# Designing a minibinder for a luciferase-like domain-containing protein

The target is a luciferase-like domain-containing protein from Bacillaceae.

Target sequence: MRLSVLNQVPIGQDSTPEEALNQAVELVKITEDLGYTRYWVAEHHNTNGLASSSPEILMTRLAGATSSIQIGSGGVLLPQYAPLKVAENFRMLEAMYPERIDLGLGRSPGGSNETRLALTDHIKKSMSSFPRQLEELYGCLYISREHS

Starting binder sequence: MKRVELEDLGVTLEYDEESDKIFIRRGKQLLAVVYKDKDGDIVFEVVDQRDIKLLEEHMKLVKAAQ

Predicted complex (target, then binder):
Amino acid sequence: MRLSVLNQVPIGQDSTPEEALNQAVELVKITEDLGYTRYWVAEHHNTNGLASSSPEILMTRLAGATSSIQIGSGGVLLPQYAPLKVAENFRMLEAMYPERIDLGLGRSPGGSNETRLALTDHIKKSMSSFPRQLEELYGCLYISREHS
Amino acid sequence: MKRVELEDLGVTLEYDEESDKIFIRRGKQLLAVVYKDKDGDIVFEVVDQRDIKLLEEHMKLVKAAQ
């Protein structure tokens, strides 16, 4: 039986983003010590109560603070990015922490249309559909694309 | 509907049959959600990071059930 923790990285009342991110790091160490299999961090944008807007950056810190637990994105909101960039980030994480990194992908809107437009160059771009982005991502990666 | 109170932690556990999830609250504040995902993994979803004791108690319960 596999046990996982999903952390939305909430900012508590009377707390700061710095405190929330530090708490996520402390929690992953405890999660590993308790024997959980995997620790996921989510991606959120344009929300007042959640501190994790870049799972990849946070995953680097989490994997560096632990030694064996699986660290994953639960998930990267692929529709908001170029698939090549997602693939490059994942390859770098995998190189630093072999066999410990899970790339989870999200299809759901990670925010409003305005948030998505703010994250991409909307002047010269049309938004691609999720299936096309997935094909591009898989073309940049091989294998081990599980979690959705 | 099943509701259980853990007095030592000051929280209530409420099982919701429609979603098949357990909601852990202190008063009105949601602290965590526990559920089984499609792959059969037990997921502890953290809503409030500061209550580490809940994670420890969850692991104790899992081990006792084995």

All structures and binding outcomes described here are computed predictions, not laboratory measurements.

Variant 1. Mutating binder Met59 to Leu is predicted to leave binding about the same. From the binder's helix, methionine reaches the target's Leu3, Leu34, Gly35 and Tyr36, whereas the shorter leucine keeps only Leu34. That wider reach seems dispensable, and the starting sequence remains the working design.

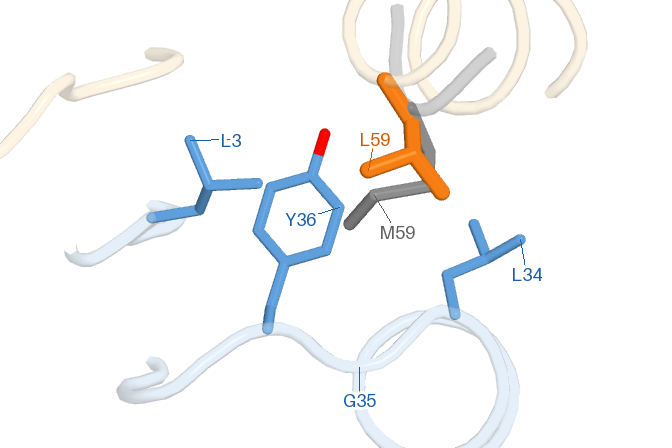
Met59 to Leu near target Leu3, Leu34, Gly35 and Tyr36, with the old side chain gray, the new one orange and target residues blue. The close-ups each come from a single predicted structure, whose polar contacts are dashed; the discussion ignores those that don't recur across predictions.

Variant 2. Changing binder Gln29 to Asn makes no appreciable difference to predicted binding. Neither amide makes lasting contact with the target from this strand position, so shortening it has little to disturb. Gln29 stays.

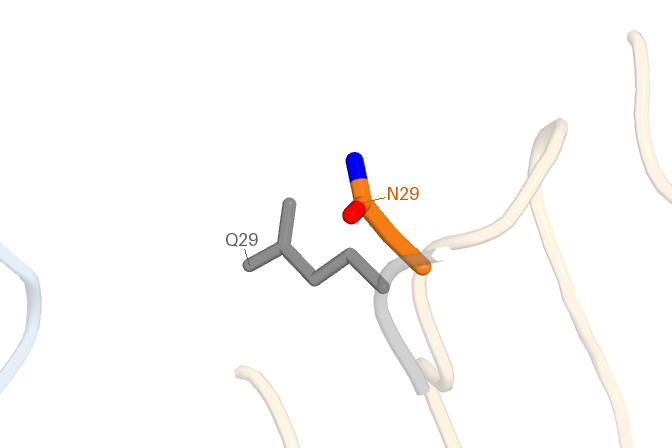
Gln29 to Asn, with no target residue near enough to draw.

Variant 3. Binder Glu45 to Phe and Ile52 to Trp together leave predicted binding essentially unchanged. On the binder's interface strand, Phe45 still rests against target Leu6 but replaces a hydrogen bond to target Gln8 with packing. In the helix, Trp52 meets target Ile30 just as isoleucine does, and binder Phe44 gains contact with target Val5. The larger rings fit without evident benefit, and neither is kept.

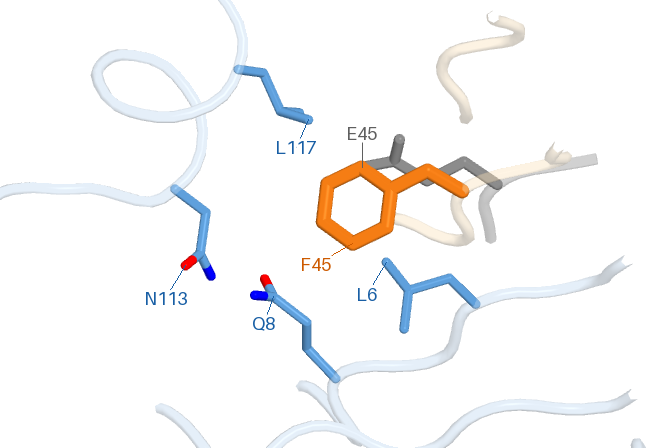
Glu45 to Phe, with target Leu6, Gln8, Asn113 and Leu117.

Variant 4. With binder Lys63 mutated to Arg, predicted binding holds level. The lysine, late in the helix, only grazes target Leu34, while arginine forms a hydrogen bond to that residue's backbone. A new hydrogen bond need not be a net gain, perhaps because both partners must give up water to make it. The working design is unchanged.

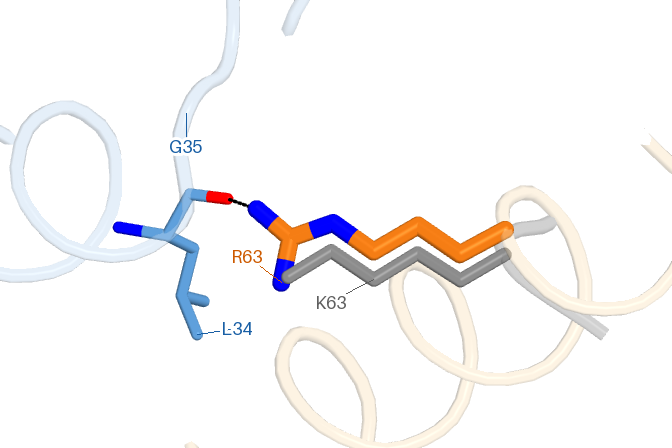
Lys63 to Arg, with target Leu34 and Gly35.

Variant 5. Binder Met59 to Val is predicted neither to strengthen nor to weaken binding. Valine retains target Leu34 and Tyr36 but loses Leu3 and Gly35. As in variant 1, a smaller hydrophobic side chain appears sufficient, though it offers no reason to replace methionine.

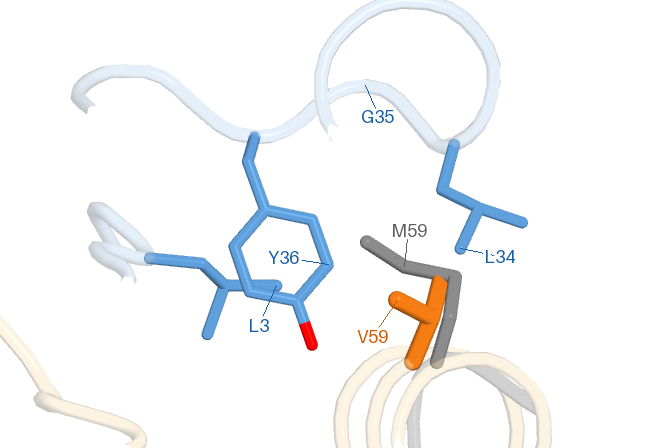
Met59 to Val, with target Leu3, Leu34, Gly35 and Tyr36.

Variant 6. Replacing binder Val46 with Phe has little effect on predicted binding. This strand residue keeps its backbone hydrogen bond with target Leu6 and its contact with Leu27, while trading Asn7 for Val5. Binder Leu55 also reaches target Val5. There seems to be room for a larger nonpolar group, but no reward for it, so Val46 stays.

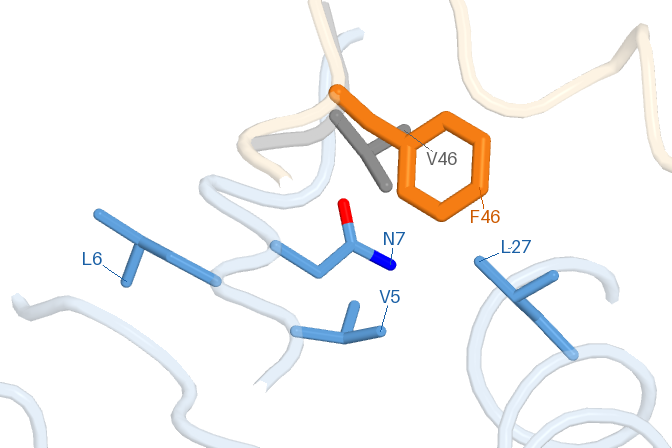
Val46 to Phe, with target Val5, Leu6, Asn7 and Leu27.

Variant 7. The pair of binder Arg26 to Lys and Lys63 to Leu is predicted to strengthen binding greatly. Position 26 lies on a strand clear of the target with either side chain. At position 63, a lysine skimming target Leu34 gives way to a leucine nestled against target Leu3.

Contacts also change elsewhere. Binder Ile52 moves from target Ile30 to Glu26 and Leu27, and binder Arg50 gains target Gly12. Binder Gln49 loses its packing against target Asn7, and binder Leu55 loses its backbone hydrogen bond to target Tyr36. A nonpolar partner for target Leu3 may help the helix seat better, although this variant cannot separate the two mutations. Both enter the working design.

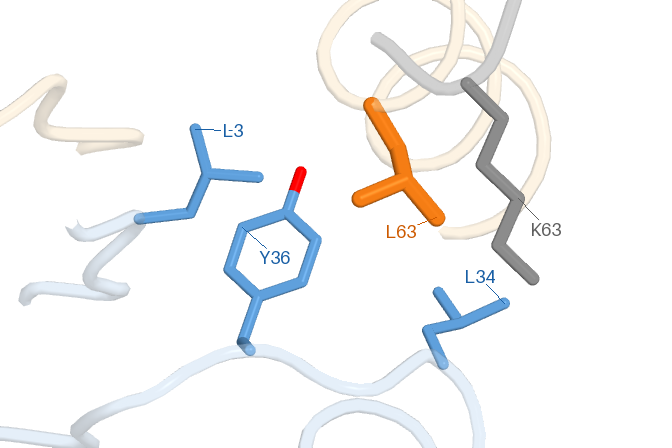
Lys63 to Leu, with the old binder laid onto the new pose and target Leu3, Leu34 and Tyr36 drawn.

Variant 8. Binder Phe44 to Tyr combined with Val46 to His is predicted to weaken binding sharply. Tyr44 preserves the backbone hydrogen bonds with target Ser4 and Leu6 and adds contacts with Val5 and Tyr36. His46 stays bonded to target Leu6, but merely touches Gln8 where valine makes a backbone hydrogen bond, and it loses Asn7 and Leu27. Nearby, binder Gln49 lets go of target Pro10. Both mutations bring polar groups into largely nonpolar surroundings, so either could be responsible, and both are dropped.

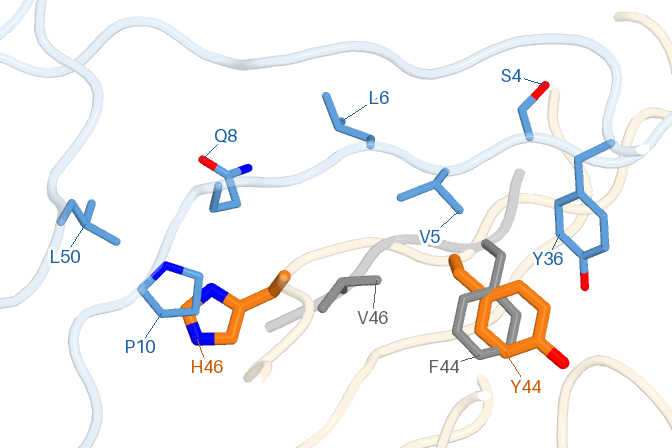
Val46 to His and Phe44 to Tyr, with target Ser4, Val5, Leu6, Gln8, Pro10, Tyr36 and Leu50.

Variant 9. Binder Met59 to Leu, now made in the updated working design, leaves predicted binding where it is. Methionine here touches target Thr31, Leu34 and Tyr36, with a backbone hydrogen bond to Tyr36. Leucine preserves everything but the Thr31 contact, which seems to matter little. Met59 is retained.

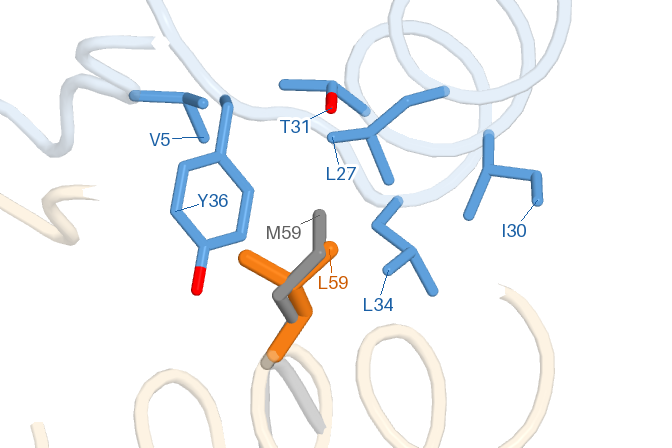
Met59 to Leu, with target Val5, Leu27, Ile30, Thr31, Leu34 and Tyr36.

Variant 10. For binder Gln29 to Asn on this background, the prediction is no real change in binding. The position still sits away from the interface with either residue, and the mutation is not carried forward.

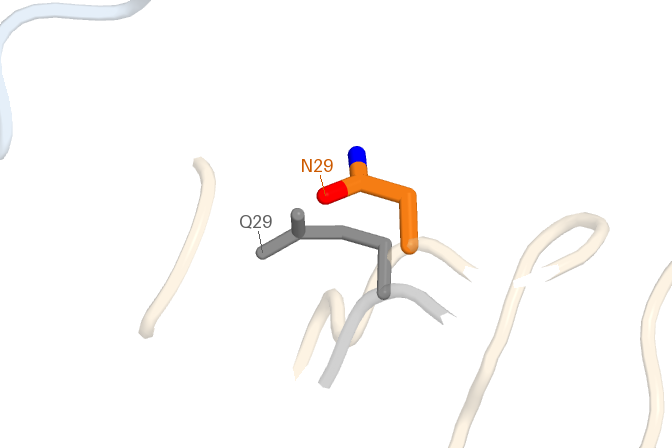
Gln29 to Asn, with no target residue within drawing range.

Variant 11. Mutating binder Glu45 to Leu gives about the same predicted binding. Leucine lies against target Leu6 and Gln8, giving up glutamate's hydrogen bond to Gln8, while binder Phe44 picks up target Val5. The hydrogen bond is apparently replaceable by nonpolar contact. Glu45 stays.

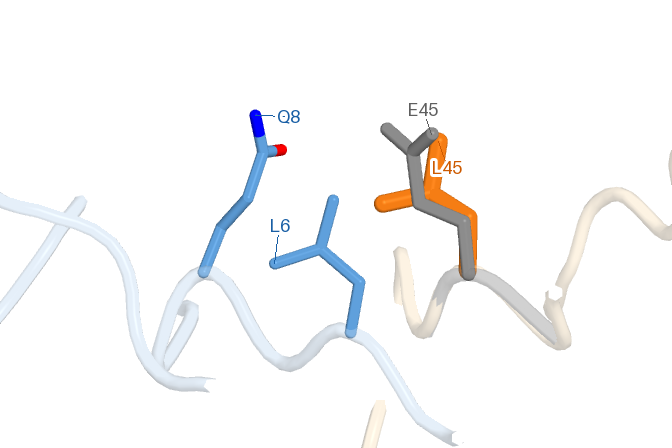
Glu45 to Leu, with target Leu6 and Gln8.

Variant 12. Together, binder Gln49 to Ile and Met59 to Leu are predicted to weaken binding. From the loop between the interface strand and the helix, Gln49 hydrogen-bonds to target Asn7 and to the backbone of Pro10, Ala20 and Ala24. Isoleucine has no polar side-chain atoms and offers only packing against target Gln23, Ala24 and Leu27. Leu59 behaves as in variant 9, where it is neutral alone, so the lost glutamine network is the likely cause. Neither mutation is kept.

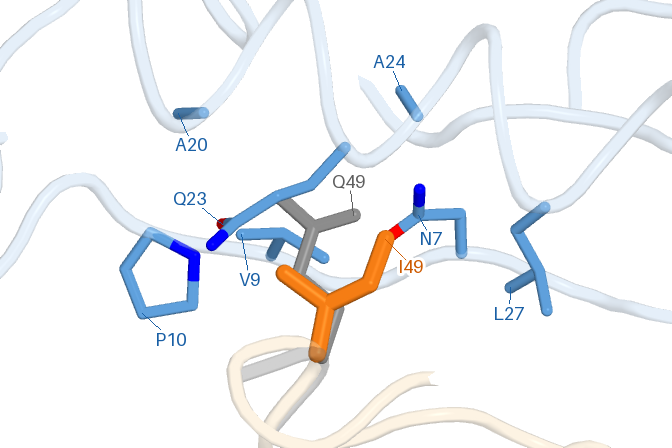
Gln49 to Ile, with target Asn7, Val9, Pro10, Ala20, Gln23, Ala24 and Leu27.

Variant 13. Binder Glu45 to Met with Gln66 to Met produces no clear shift in predicted binding. Met45 touches target Leu6 and Gln8 without the hydrogen bond, like the other nonpolar replacements there. At the binder's C-terminus, Met66 keeps target Leu3 and adds Met1. Extra contact between chain ends, which are often mobile, may be worth little. The working design stands.

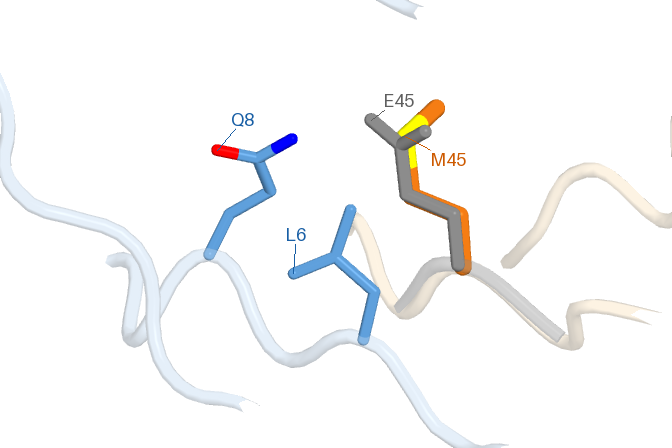
Glu45 to Met, with target Leu6 and Gln8.

Variant 14. Changing binder Glu56 to Phe is predicted to weaken binding. Glutamate in the helix leans against target Ile30. Phenylalanine keeps that contact and adds target Leu34, which binder Leu63 now reaches too, so the contacts do not explain the loss. One possibility is that this position is partly exposed and better suited to a flexible, charged side chain. Glu56 is retained.

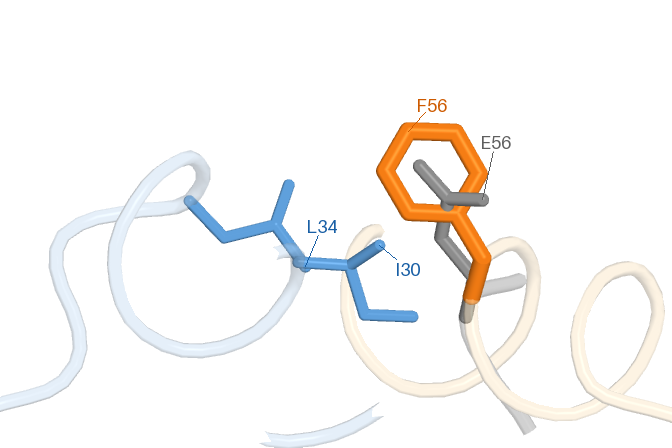
Glu56 to Phe, with target Ile30 and Leu34.

Variant 15. Binder Gln49 to Leu alongside Glu56 to Leu is predicted to weaken binding severely. Leu49 still touches target Pro10 and Gln23 but makes none of glutamine's hydrogen bonds. The binder shifts on the target, and Leu56 leaves target Ile30 for Val5 and Tyr36, with a backbone hydrogen bond to the latter. Binder Phe44, Lys53 and Glu57 gain target Tyr36, Ile30 and Leu34, respectively. Meanwhile binder Val46 loses target Asn7 and Leu27, and binder Arg50 loses target Gly12.

Removing the loop's polar anchor may let the binder slide, but variant 14 shows that position 56 is sensitive too. Both mutations are discarded.

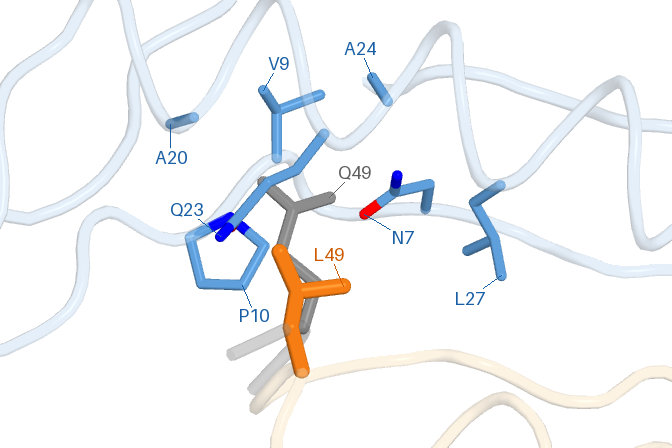
Gln49 to Leu, with target Asn7, Val9, Pro10, Ala20, Gln23, Ala24 and Leu27.

Variant 16. With binder Phe44 to Ile and Leu63 to Asn, predicted binding weakens. Ile44 maintains the backbone pairing with target Ser4 and Leu6 and adds contact with Tyr36. Asn63 stays beside target Leu3, touches Tyr36 and hydrogen-bonds to the backbone of Leu34. Despite these additions, an amide is plausibly a poorer neighbor for target Leu3 than leucine is. The change at position 44 could also contribute, and neither is kept.

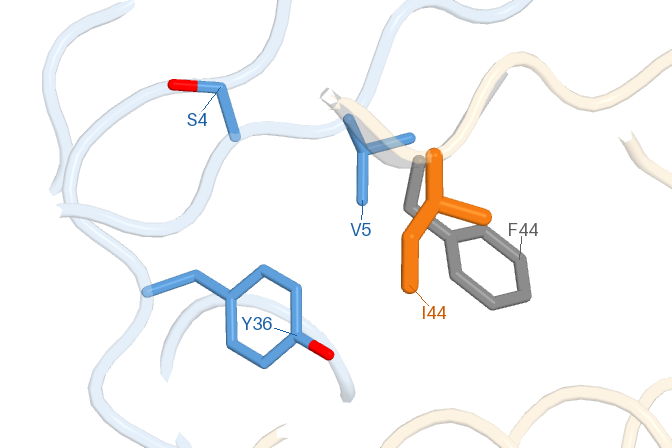
Phe44 to Ile, with target Ser4, Val5 and Tyr36.

Variant 17. Binder His58 to Leu is predicted to strengthen binding. Although His58 hydrogen-bonds to target Tyr36 in the starting design, it has no persistent target contact in the working design, and leucine makes none either. The contacts therefore leave the gain unexplained. Leucine favors helices more than histidine does and may steady the binder's own fold. Leu58 joins the working design.

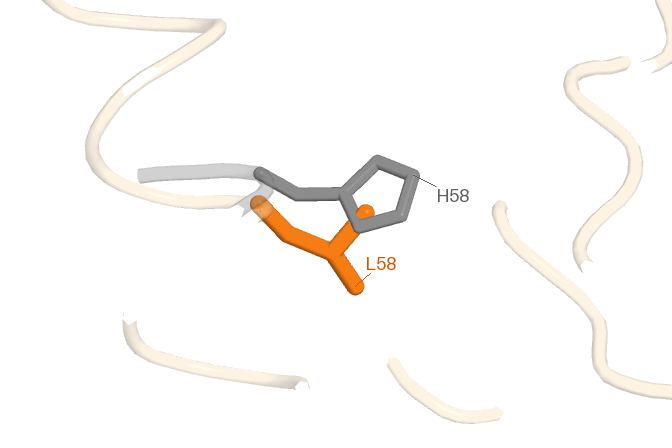
His58 to Leu, with no target residue close enough to show.

Variant 18. Swapping binder Phe44 for Leu keeps predicted binding roughly level. The backbone hydrogen bonds with target Ser4 and Leu6 persist, leucine touches target Val5, and binder Met59 gains target Leu27 and Ile30. An aromatic ring thus seems unnecessary for strand pairing, but with no gain Phe44 stays.

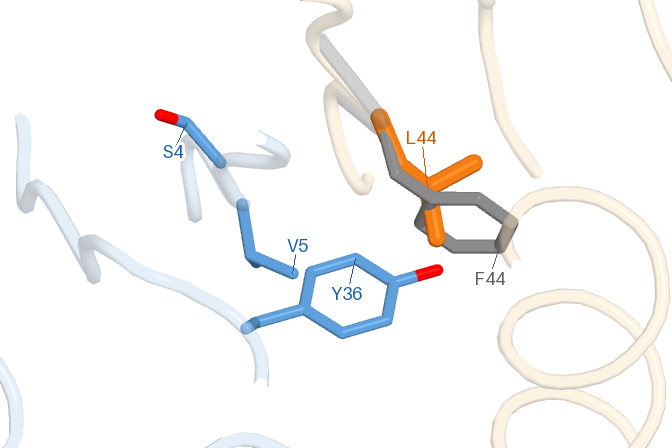
Phe44 to Leu, with target Ser4, Val5 and Tyr36.

Variant 19. Binder Glu56 to Pro plus Gln66 to Phe is predicted to weaken binding. Pro56 still meets target Ile30, Phe66 exchanges target Leu3 for Met1, and binder Leu63 gains target Tyr36. Proline lacks the backbone NH that a helix needs and may strain this one, though the loss of a charged side chain or the change at the terminus could also matter. Both are left out.

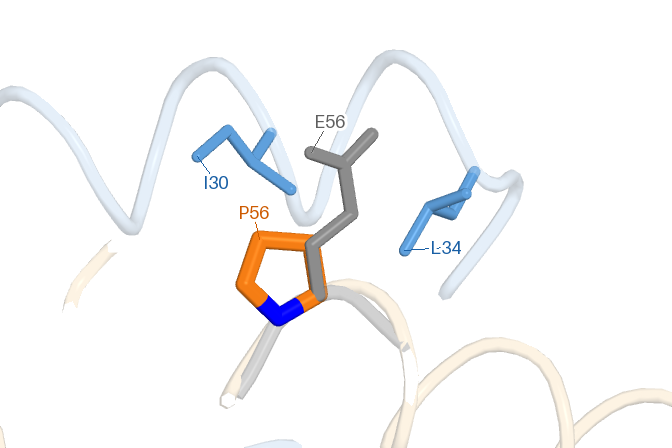
Glu56 to Pro, with target Ile30 and Leu34.

The best design overall is variant 17, which carries binder Arg26 to Lys, His58 to Leu and Lys63 to Leu. It is predicted to bind far more strongly than the starting design, and its interface is modelled with confidence.

Final binder sequence: MKRVELEDLGVTLEYDEESDKIFIRKGKQLLAVVYKDKDGDIVFEVVDQRDIKLLEELMKLVLAAQ

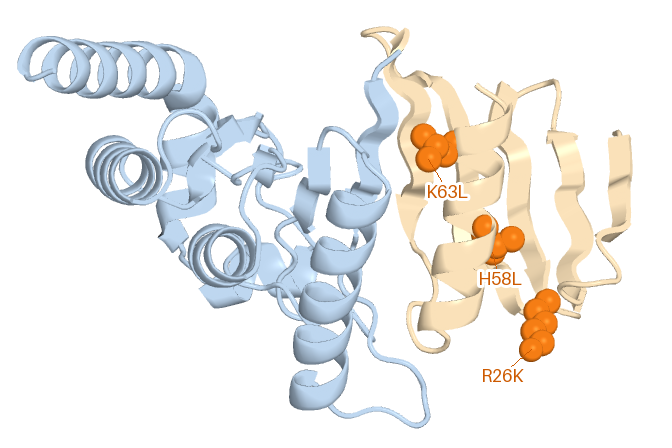
The final complex, with the target pale blue, the binder pale orange and side chains that differ from the start shown as orange spheres.

The predictions favor a binder that pairs a strand with the target's first strand. Binder Ile42, Phe44 and Val46 make backbone hydrogen bonds along target Arg2, Ser4 and Leu6, while binder Asp41, never varied here, forms salt bridges with target Arg2 and Arg38. Nonpolar side chains appear to suit binder positions 44 and 46: Leu is tolerated at 44 and, in the starting design, Phe at 46, whereas Tyr44 with His46 fares poorly. Position 45 accepts either glutamate or a hydrophobic residue. In the following loop, the predictions favor keeping Gln49, whose amide links target Asn7 to the backbone of Pro10, Ala20 and Ala24.

Along the binder's helix, the favored arrangement places hydrophobic Ile52 and Leu55 against target Leu27, a residue such as Met or Leu at 59 against target Leu34 and Tyr36, and Leu63 against target Leu3. Leu63 earns its place only in company with Lys26, while Leu58 helps on its own without touching the target. The predictions argue against replacing binder Gln49 or Glu56 with nonpolar residues, against proline in the helix, and against judging a mutation by added contacts alone.